# Designing a nanobody against a bacterial ferredoxin subunit

The target, a bacterial non-heme iron oxygenase ferredoxin subunit: MEDFERVAAKEDLPPGESLLVELDGIRIAVFNLDGEFYAIEDVCTHDGGPLVEGQILDGGQVECPRHGARFDIRTGEALSMPAFEPTPSYEVQVEDGDIYVEKPF

The starting binder, a 115-residue nanobody: EVQLVESGGGLVQTGDSLRLSCAASGSTFDVDIWAWFRQAPGKQRELVARVLNSGIIFYADFAKVRFTISRDTAKQTVYLQMSSLRPEDTAVYYCAVQAPGLKYWGQGTQVTVSS

Co-folded model of the target and the binder:
């Protein structure tokens, strides 16, 4: 856990929901997908817009609210135009009921 | 494995400009983020600017007007152009790169701005 930071209690991020955190000046969206937690940077690689307010779609995707680019929540991969480059992803661990996210730096 | 070497630091006067360089050696194919950080004496290290592999750029609030990050992918080099320098910009400036599970830091280059 030395390269991880506690961001929330597990109970504060229910399945199907997301949470915005900031680590090292970087905005990171943390998602609970059916009890498993994932983190990608809160940035659409098409235009720099936020992803955390986007619609979470079936299959673990988030849709950017600006132009509808879809990203894989688990990996940050761009799944539809207008984005074609991934957004950075970060490791997540749950320890003793708390969510920890890999520090970006 | 990546190694980062910063250069371009030094002693300058208030109002001066400096251009910092960070040259990477090794494979940078999977790097997602190229960043500059700084650490003033007695303070925590803080983000100055970063550029994603996609080309999207972010600046800390204090840097938005006076600093410009850029990247030369052919040379595997990232730059920080600093202008209108102030004594509070005095710090060691570090280059850093990030990929999932991997982080690399340079040794730092000292910037000292006298009043």
């Amino acid at each position: 856990m030395e390269d991880f930071e506690r961001v929330a209690a597990k109970e504060d991020l229910p399945p199907g929901e997301s949470l915005l955190v900031e680590l090292d000046g970087i905005r990171i969206a943390v998602f609970n997908l059916d009890g498993e937690f994932y983190a990608i940077e809160d940035v659409c690689t098409h235009d720099g817009g936020p992803l955390v307010e986007g619609q979470i779609l079936d299959g673990g995707q988030v849709e950017c609210p600006r132009h509808g680019a879809r990203f894989d929540i688990r990996t940050g991969e761009a799944l539809s135009m207008p984005a074609f480059e991934p957004t950075p992803s970060y490791e997540v661990q749950v320890e003793d009921g708390d969510i920890y996210v890999e520090k970006p730096f | 494995e990546v190694q980062l070497v910063e250069s371009g630091g030094g002693l300058v006067q208030t109002g001066d400009s400096l251009r910092l360089s960070c040259a990477a050696s090794g494979s940078t194919f999977d790097v997602d983020i190229w960043a500059w950080f700084r650490q003033a004496p007695g303070k925590q290290r803080e983000l100055v600017a970063r550029v994603l592999n996609s080309g999207i750029i972010f600046y800390a609030d204090f840097a938005k007007v006076r600093f410009t990050i850029s990247r030369d992918t052919a040379k595997q080099t990232v730059y920080l152009q600093m202008s209108s320098l102030r004594p509070e910009d005095t710090a060691v400036y570090y280059c850093a790169v990030q990929a999932p599970g991997l982080k690399y830091w340079g040794q730092g280059t000292q910037v000292t701005v006298s009043s």

Residues are numbered sequentially along each chain, without an antibody numbering scheme. All structures and binding effects described here are computed, and none is measured.

The site includes the target's Glu22 to Arg27 stretch, Glu41, the Val43 to Gly48 loop, Glu85, Pro88 and the C-terminal tail. In the starting design, the binder's Ile33, Ala35, Phe37, Ala96, Gln98, Lys103 and Trp105 gather around the target's last residue, Phe105. The binder's CDR1 touches target Pro88, while CDR2 lies along the Val43 loop and uses Arg50 to form a salt bridge with target Glu41.

Each design makes one change to the current lead, the best sequence so far, which at first is the starting binder.

## 1. K103N

Given K103N, in CDR3, the variant is expected to fall far short of the starting binder in binding the target. The binder's Lys103 hydrogen-bonds to the backbone of the target's own Lys103 and lies against target Pro104 and Phe105. With asparagine, the complex cannot be placed reliably, so there are no new contacts to interpret. A plausible inference is that the shorter side chain cannot both cover the tail and reach its backbone. Lysine stays.

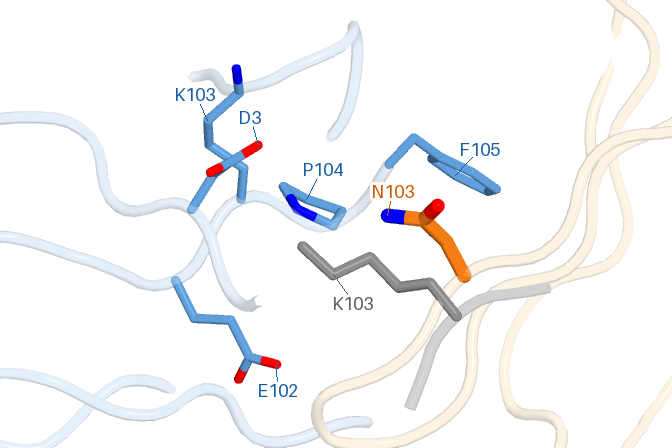
K103N near target Lys103, Pro104 and Phe105, with the old side chain in gray, the new one in orange and target residues in blue. Only one of the repeated predictions is pictured each time, with dashes for its possible hydrogen bonds; only those that persist from model to model count as bonds in the text.

## 2. D32Q

The D32Q mutation, in CDR1, boosts predicted affinity for the target. Like the aspartate, glutamine rests against target Pro88, and it adds a hydrogen bond to the backbone of target Ser89. Elsewhere, binder Lys103 gains a salt bridge with target Asp3. Glutamine is longer and can donate hydrogen bonds, and removing a negative charge may also help against this acidic target. This design becomes the current lead.

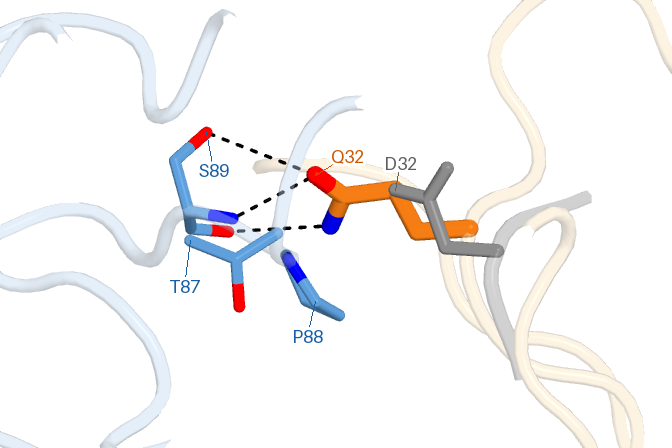
D32Q beside target Thr87, Pro88 and Ser89.

## 3. F58R

F58R, in CDR2, probably improves binding, according to the prediction. Phenylalanine touches target Val43. Arginine instead forms a salt bridge with target Glu22, hydrogen-bonds to the Gly25 backbone and lies against Arg27. Its reach and polar tip seem to outweigh the cost of that nearby positive charge.

The wider interface shifts too. Relative to the previous lead, binder Phe37, Leu47 and Ile56 gain contact with target Asp24, Gly25 and Asp47, respectively. Binder Gln32 loses its bond to Ser89, Gln98 leaves Pro104, and Gly101 loses a backbone hydrogen bond to Glu102. The current lead now carries both D32Q and F58R.

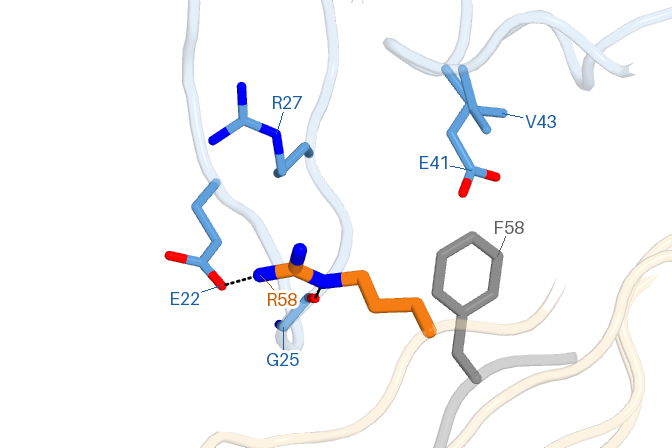
F58R among target Glu22, Gly25, Arg27 and Val43.

## 4. S54A

Given S54A, in CDR2, the variant is expected to roughly equal the current lead in binding. Alanine touches target Thr45 and Glu85 just as serine does, although binder Ile56 loses contact with target Gly48. The serine hydroxyl therefore appears dispensable. With no clear gain, the change is not carried forward.

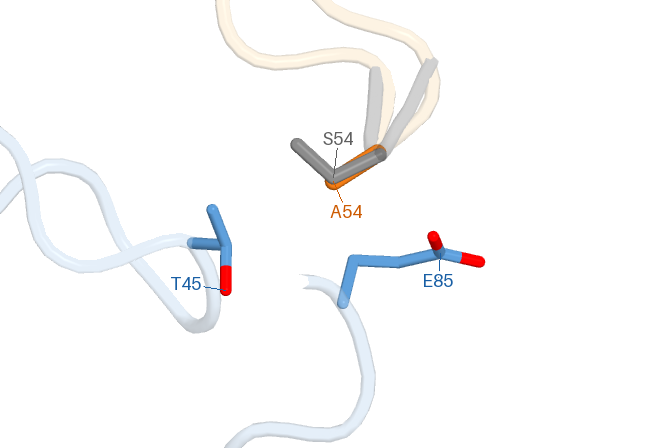
S54A next to target Thr45 and Glu85.

## 5. Q98A

The Q98A mutation, in CDR3, largely spares predicted affinity. Both glutamine and alanine touch target Phe105. This suggests that the part of the side chain nearest the backbone supplies the useful contact, while the amide adds little. The current lead keeps glutamine.

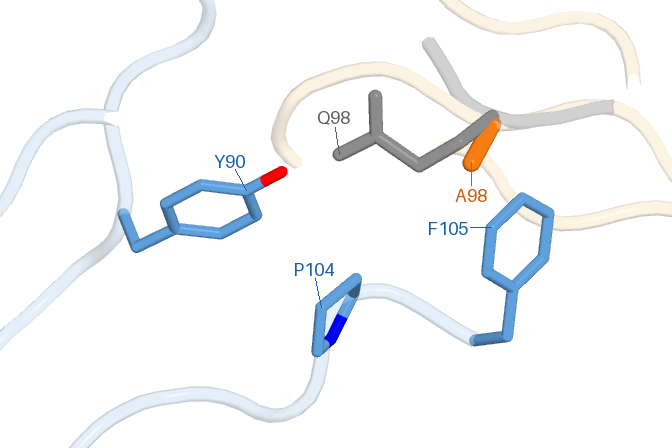
Q98A with target Tyr90, Pro104 and Phe105.

## 6. P100K

P100K, in CDR3, is predicted to make little difference to binding. Neither proline nor lysine holds a lasting contact with the target. Elsewhere, binder Lys103 gains a salt bridge with target Glu102, and binder Gln32 loses contact with target Pro88. An added positive charge seems to offer little when it has no partner, even on an acidic target. Proline stays.

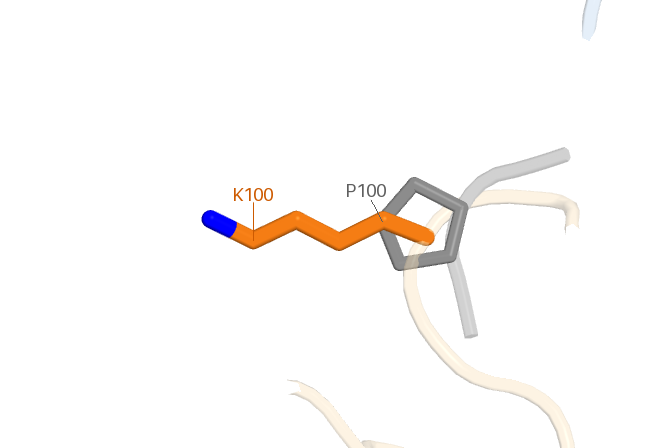
P100K, with no target residue close enough to be drawn.

## 7. S54N

Given S54N, the variant is expected to bind less well than the current lead. Asparagine hydrogen-bonds to the backbone of target Thr45, but gives up the close fit that serine has against Thr45 and Glu85. Since alanine is tolerated here, the likely problem is accommodating the larger amide. A new hydrogen bond need not repay lost packing, and serine is retained.

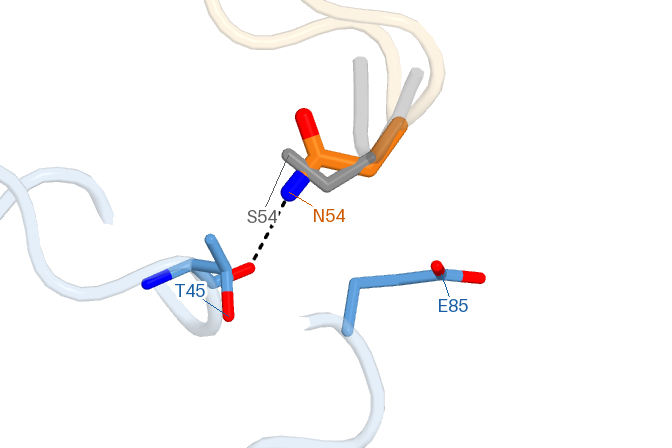
S54N alongside target Thr45 and Glu85.

## 8. R58Y

The R58Y mutation severely compromises predicted affinity. Tyrosine only grazes target Gly25, and arginine's salt bridge to Glu22, backbone hydrogen bond and contact with Arg27 all disappear. The losses spread: binder Phe37 leaves target Asp24, Arg50 leaves Ile26, and Ile56 leaves Gly48. A rigid, neutral ring apparently cannot replace the flexible, charged side chain, and it may unsettle the neighboring interface. Arginine stays.

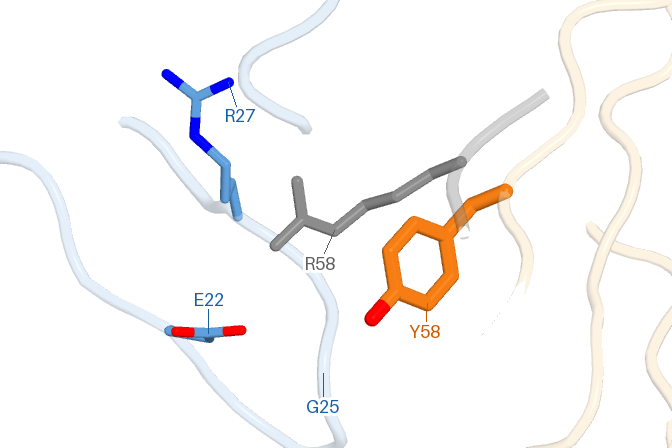
R58Y facing target Glu22, Gly25 and Arg27.

## 9. K103M

K103M probably impairs binding in the modelled complex. Methionine still touches target Phe105, but loses lysine's contact with Pro104 and its hydrogen bond to the backbone of target Lys103. Methionine mimics lysine's nonpolar stem and lacks its charged amino group. Taken with the asparagine result, this suggests that the position needs both length and a hydrogen-bond donor at the tip. The change is dropped.

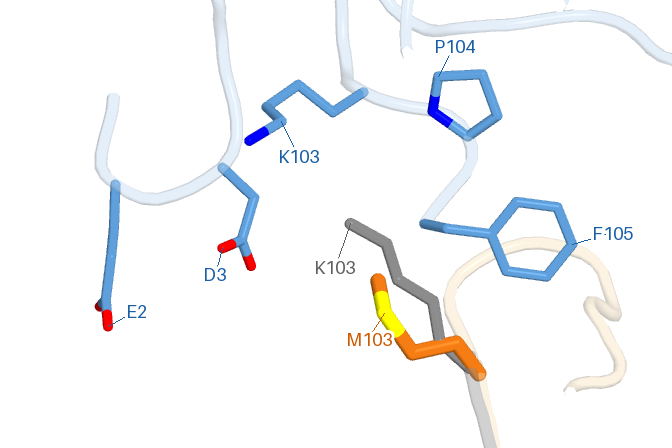
K103M by target Lys103, Pro104 and Phe105.

## 10. R58D

Given R58D, the variant is expected to fall short of the current lead in binding. Aspartate keeps none of arginine's contacts with target Glu22, Gly25 and Arg27, and finds no stable partner of its own. It is short and carries the same charge as Glu22. Repulsion cannot be the whole story at this position, since neutral tyrosine fares worse still; the common factor is the absence of arginine's interactions. The current lead stands.

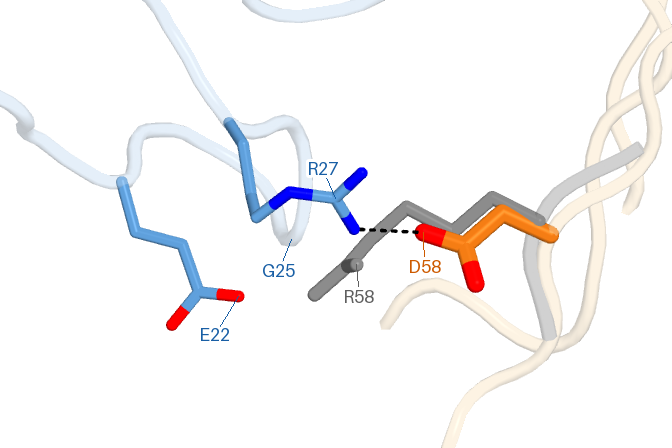
R58D near target Glu22, Gly25 and Arg27.

## 11. S54T

The S54T mutation leaves predicted affinity about where it is. Threonine keeps serine's contact with target Glu85 but loses the one with Thr45. Binder Leu52 moves from target Pro88 to Val43, and binder Gln98 gains a hydrogen bond to target Tyr90. The tolerated residues at position 54 are all compact and all touch Glu85, which may be what separates them from asparagine. Serine remains.

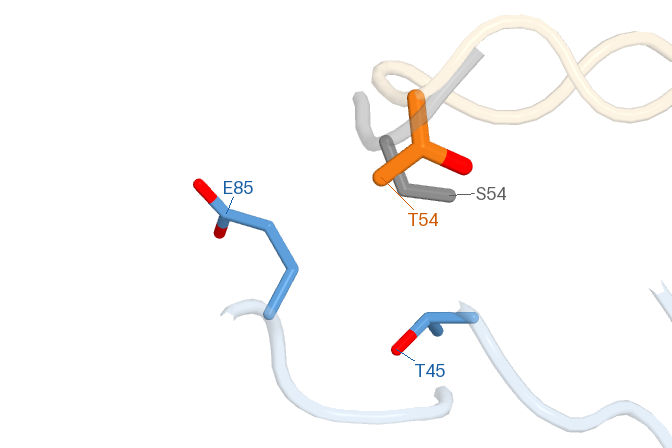
S54T with target Thr45 and Glu85.

## 12. I56Q

I56Q, in CDR2, is predicted to make no real difference to binding. Isoleucine lies against target Thr45, Asp47 and Gly48. Glutamine keeps Thr45, trades Asp47 for Val43 and hydrogen-bonds to the Gly48 backbone. The loop seems to accept a polar side chain of moderate size about as well as a nonpolar one. The current lead keeps isoleucine.

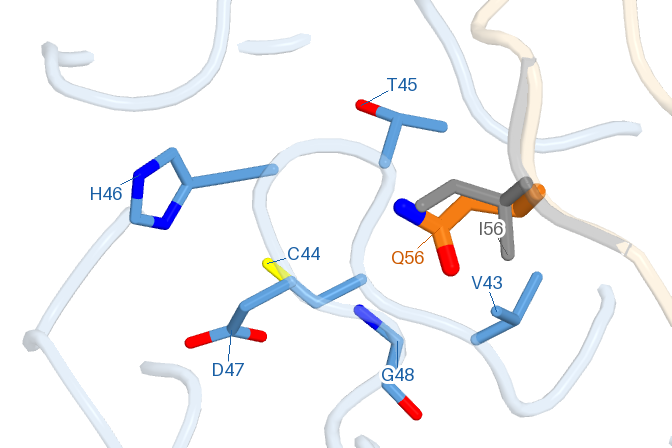
I56Q against the target loop from Val43 to Gly48.

## 13. L102A

Given L102A, in CDR3, the variant is expected to bind about as well as the current lead. Neither leucine nor alanine engages the target consistently, so trimming the side chain removes nothing evident from the interface. Being next to the sensitive binder Lys103 does not make this residue important too. The change is not kept.

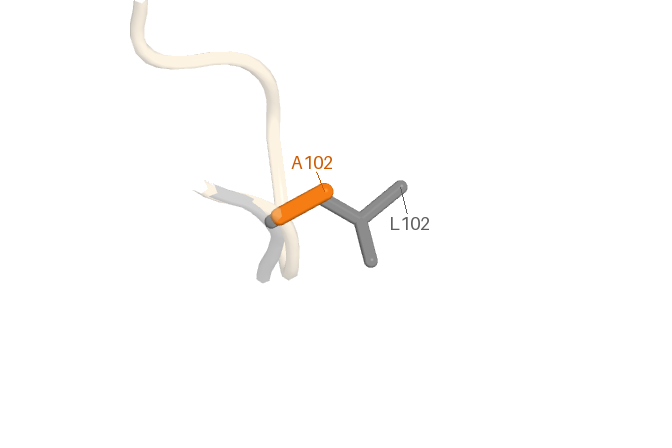
L102A, with no target residue near enough to appear.

## 14. I56Y

The I56Y mutation sharply reduces predicted affinity. Tyrosine retains isoleucine's contacts with target Thr45, Asp47 and Gly48, adds Val43 and His46, and hydrogen-bonds to the backbone of His46, Asp47 and Gly48. These contacts look favorable and do not explain the outcome. The bulky ring may fit only at some cost to the loop or to the binder's placement. Isoleucine stays.

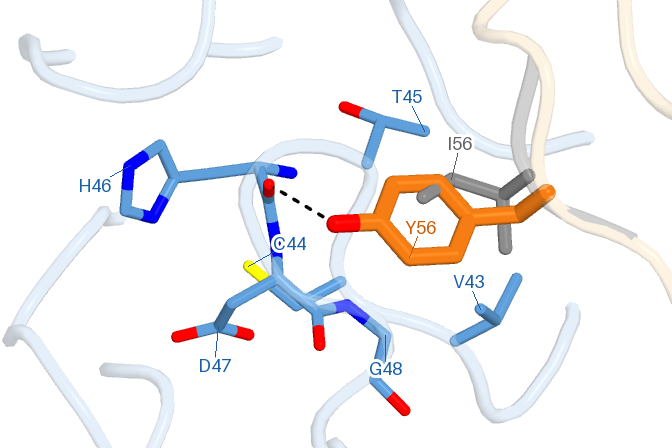
I56Y with target Val43, Thr45, His46, Asp47 and Gly48.

## 15. L52Y

L52Y, in CDR2, probably weakens binding, by the prediction. Leucine touches target Pro88. Tyrosine keeps that contact, reaches Val43 and Glu41, and hydrogen-bonds to Glu41. Binder Gln98 also gains hydrogen bonds to target Tyr90 and the Pro104 backbone.

However, binder Arg58 loses its salt bridge to target Glu22 and its hydrogen bond to Gly25, bonding to the Gly48 backbone instead, and binder Phe37 leaves target Asp24. The local gains seem to come at the expense of more valuable interactions, so leucine is retained.

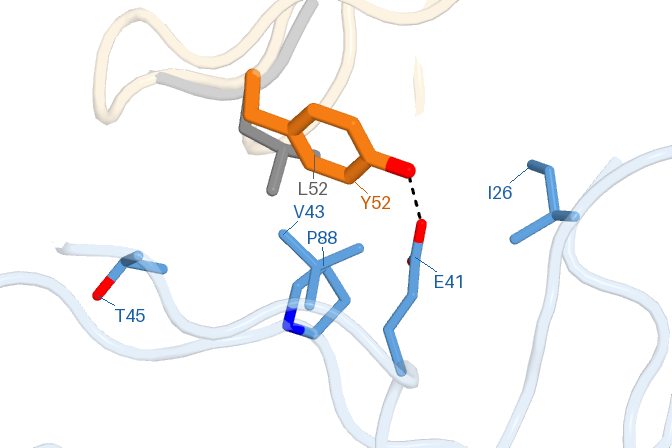
L52Y among target Glu41, Val43 and Pro88.

## 16. G101L

Given G101L, in CDR3, the variant is expected to bind more weakly than the current lead. Glycine only brushes target Glu102, whereas leucine makes a backbone hydrogen bond to it and touches target Glu91. The added contacts do not account for the decline. The binder loop may need glycine's conformational freedom, or a greasy side chain may sit poorly beside a glutamate. Glycine stays.

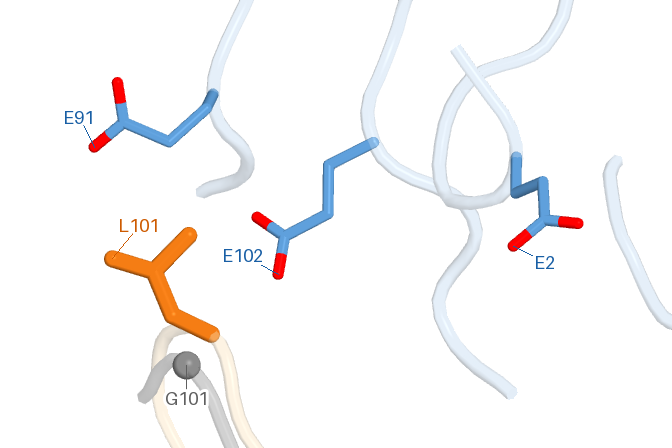
G101L near target Glu91 and Glu102.

## 17. I56R

The I56R mutation compromises predicted affinity. Arginine keeps isoleucine's contacts with target Thr45, Asp47 and Gly48, adds Val43 and hydrogen-bonds to the His46 backbone. It forms no salt bridge with Asp47. Again the contacts leave the loss unexplained, but tyrosine and arginine are both larger than the tolerated glutamine, which suggests a size limit. The change is not adopted.

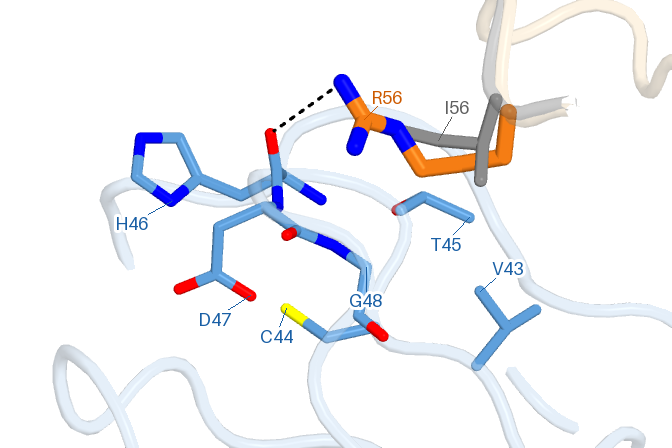
I56R beside target Val43, Thr45, His46, Asp47 and Gly48.

## The final design

The best design overall is design 3, which carries D32Q and F58R. It is predicted to bind far better than the starting nanobody, and its interface is modelled with confidence.

Its sequence: EVQLVESGGGLVQTGDSLRLSCAASGSTFDVQIWAWFRQAPGKQRELVARVLNSGIIRYADFAKVRFTISRDTAKQTVYLQMSSLRPEDTAVYYCAVQAPGLKYWGQGTQVTVSS

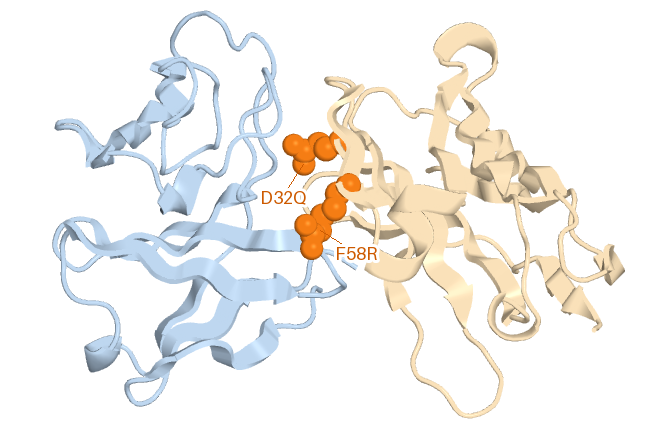
The whole final complex, with the target in pale blue, the binder in pale orange and the changed side chains, Gln32 and Arg58, as orange spheres.

## What this target wants from a binder

The predictions favor long, positively charged side chains where they have specific partners. Binder Arg58 reaches target Glu22 and the Gly25 backbone, while binder Lys103 holds the target's tail. Every replacement tried for either is predicted to weaken binding. At binder position 32, beside target Pro88, glutamine is favored over aspartate, although its bond to Ser89 does not persist in the final design.

The modelled interface also rests on binder Ile33, Ala35, Phe37, Ala96 and Trp105 around target Phe105, and on the salt bridge from binder Arg50 to target Glu41. These residues were never varied, so their importance is inferred from structure alone.

Elsewhere in the binder, the predictions favor modest size: serine, alanine or threonine at 54, isoleucine or glutamine at 56, leucine over tyrosine at 52, and glycine over leucine at 101. Positions 98, 100 and 102 tolerate the changes tried without benefiting. The things to avoid are extra bulk against the target's Val43 to Gly48 loop and any change that pulls binder Arg58 from its partners, however many new contacts it brings.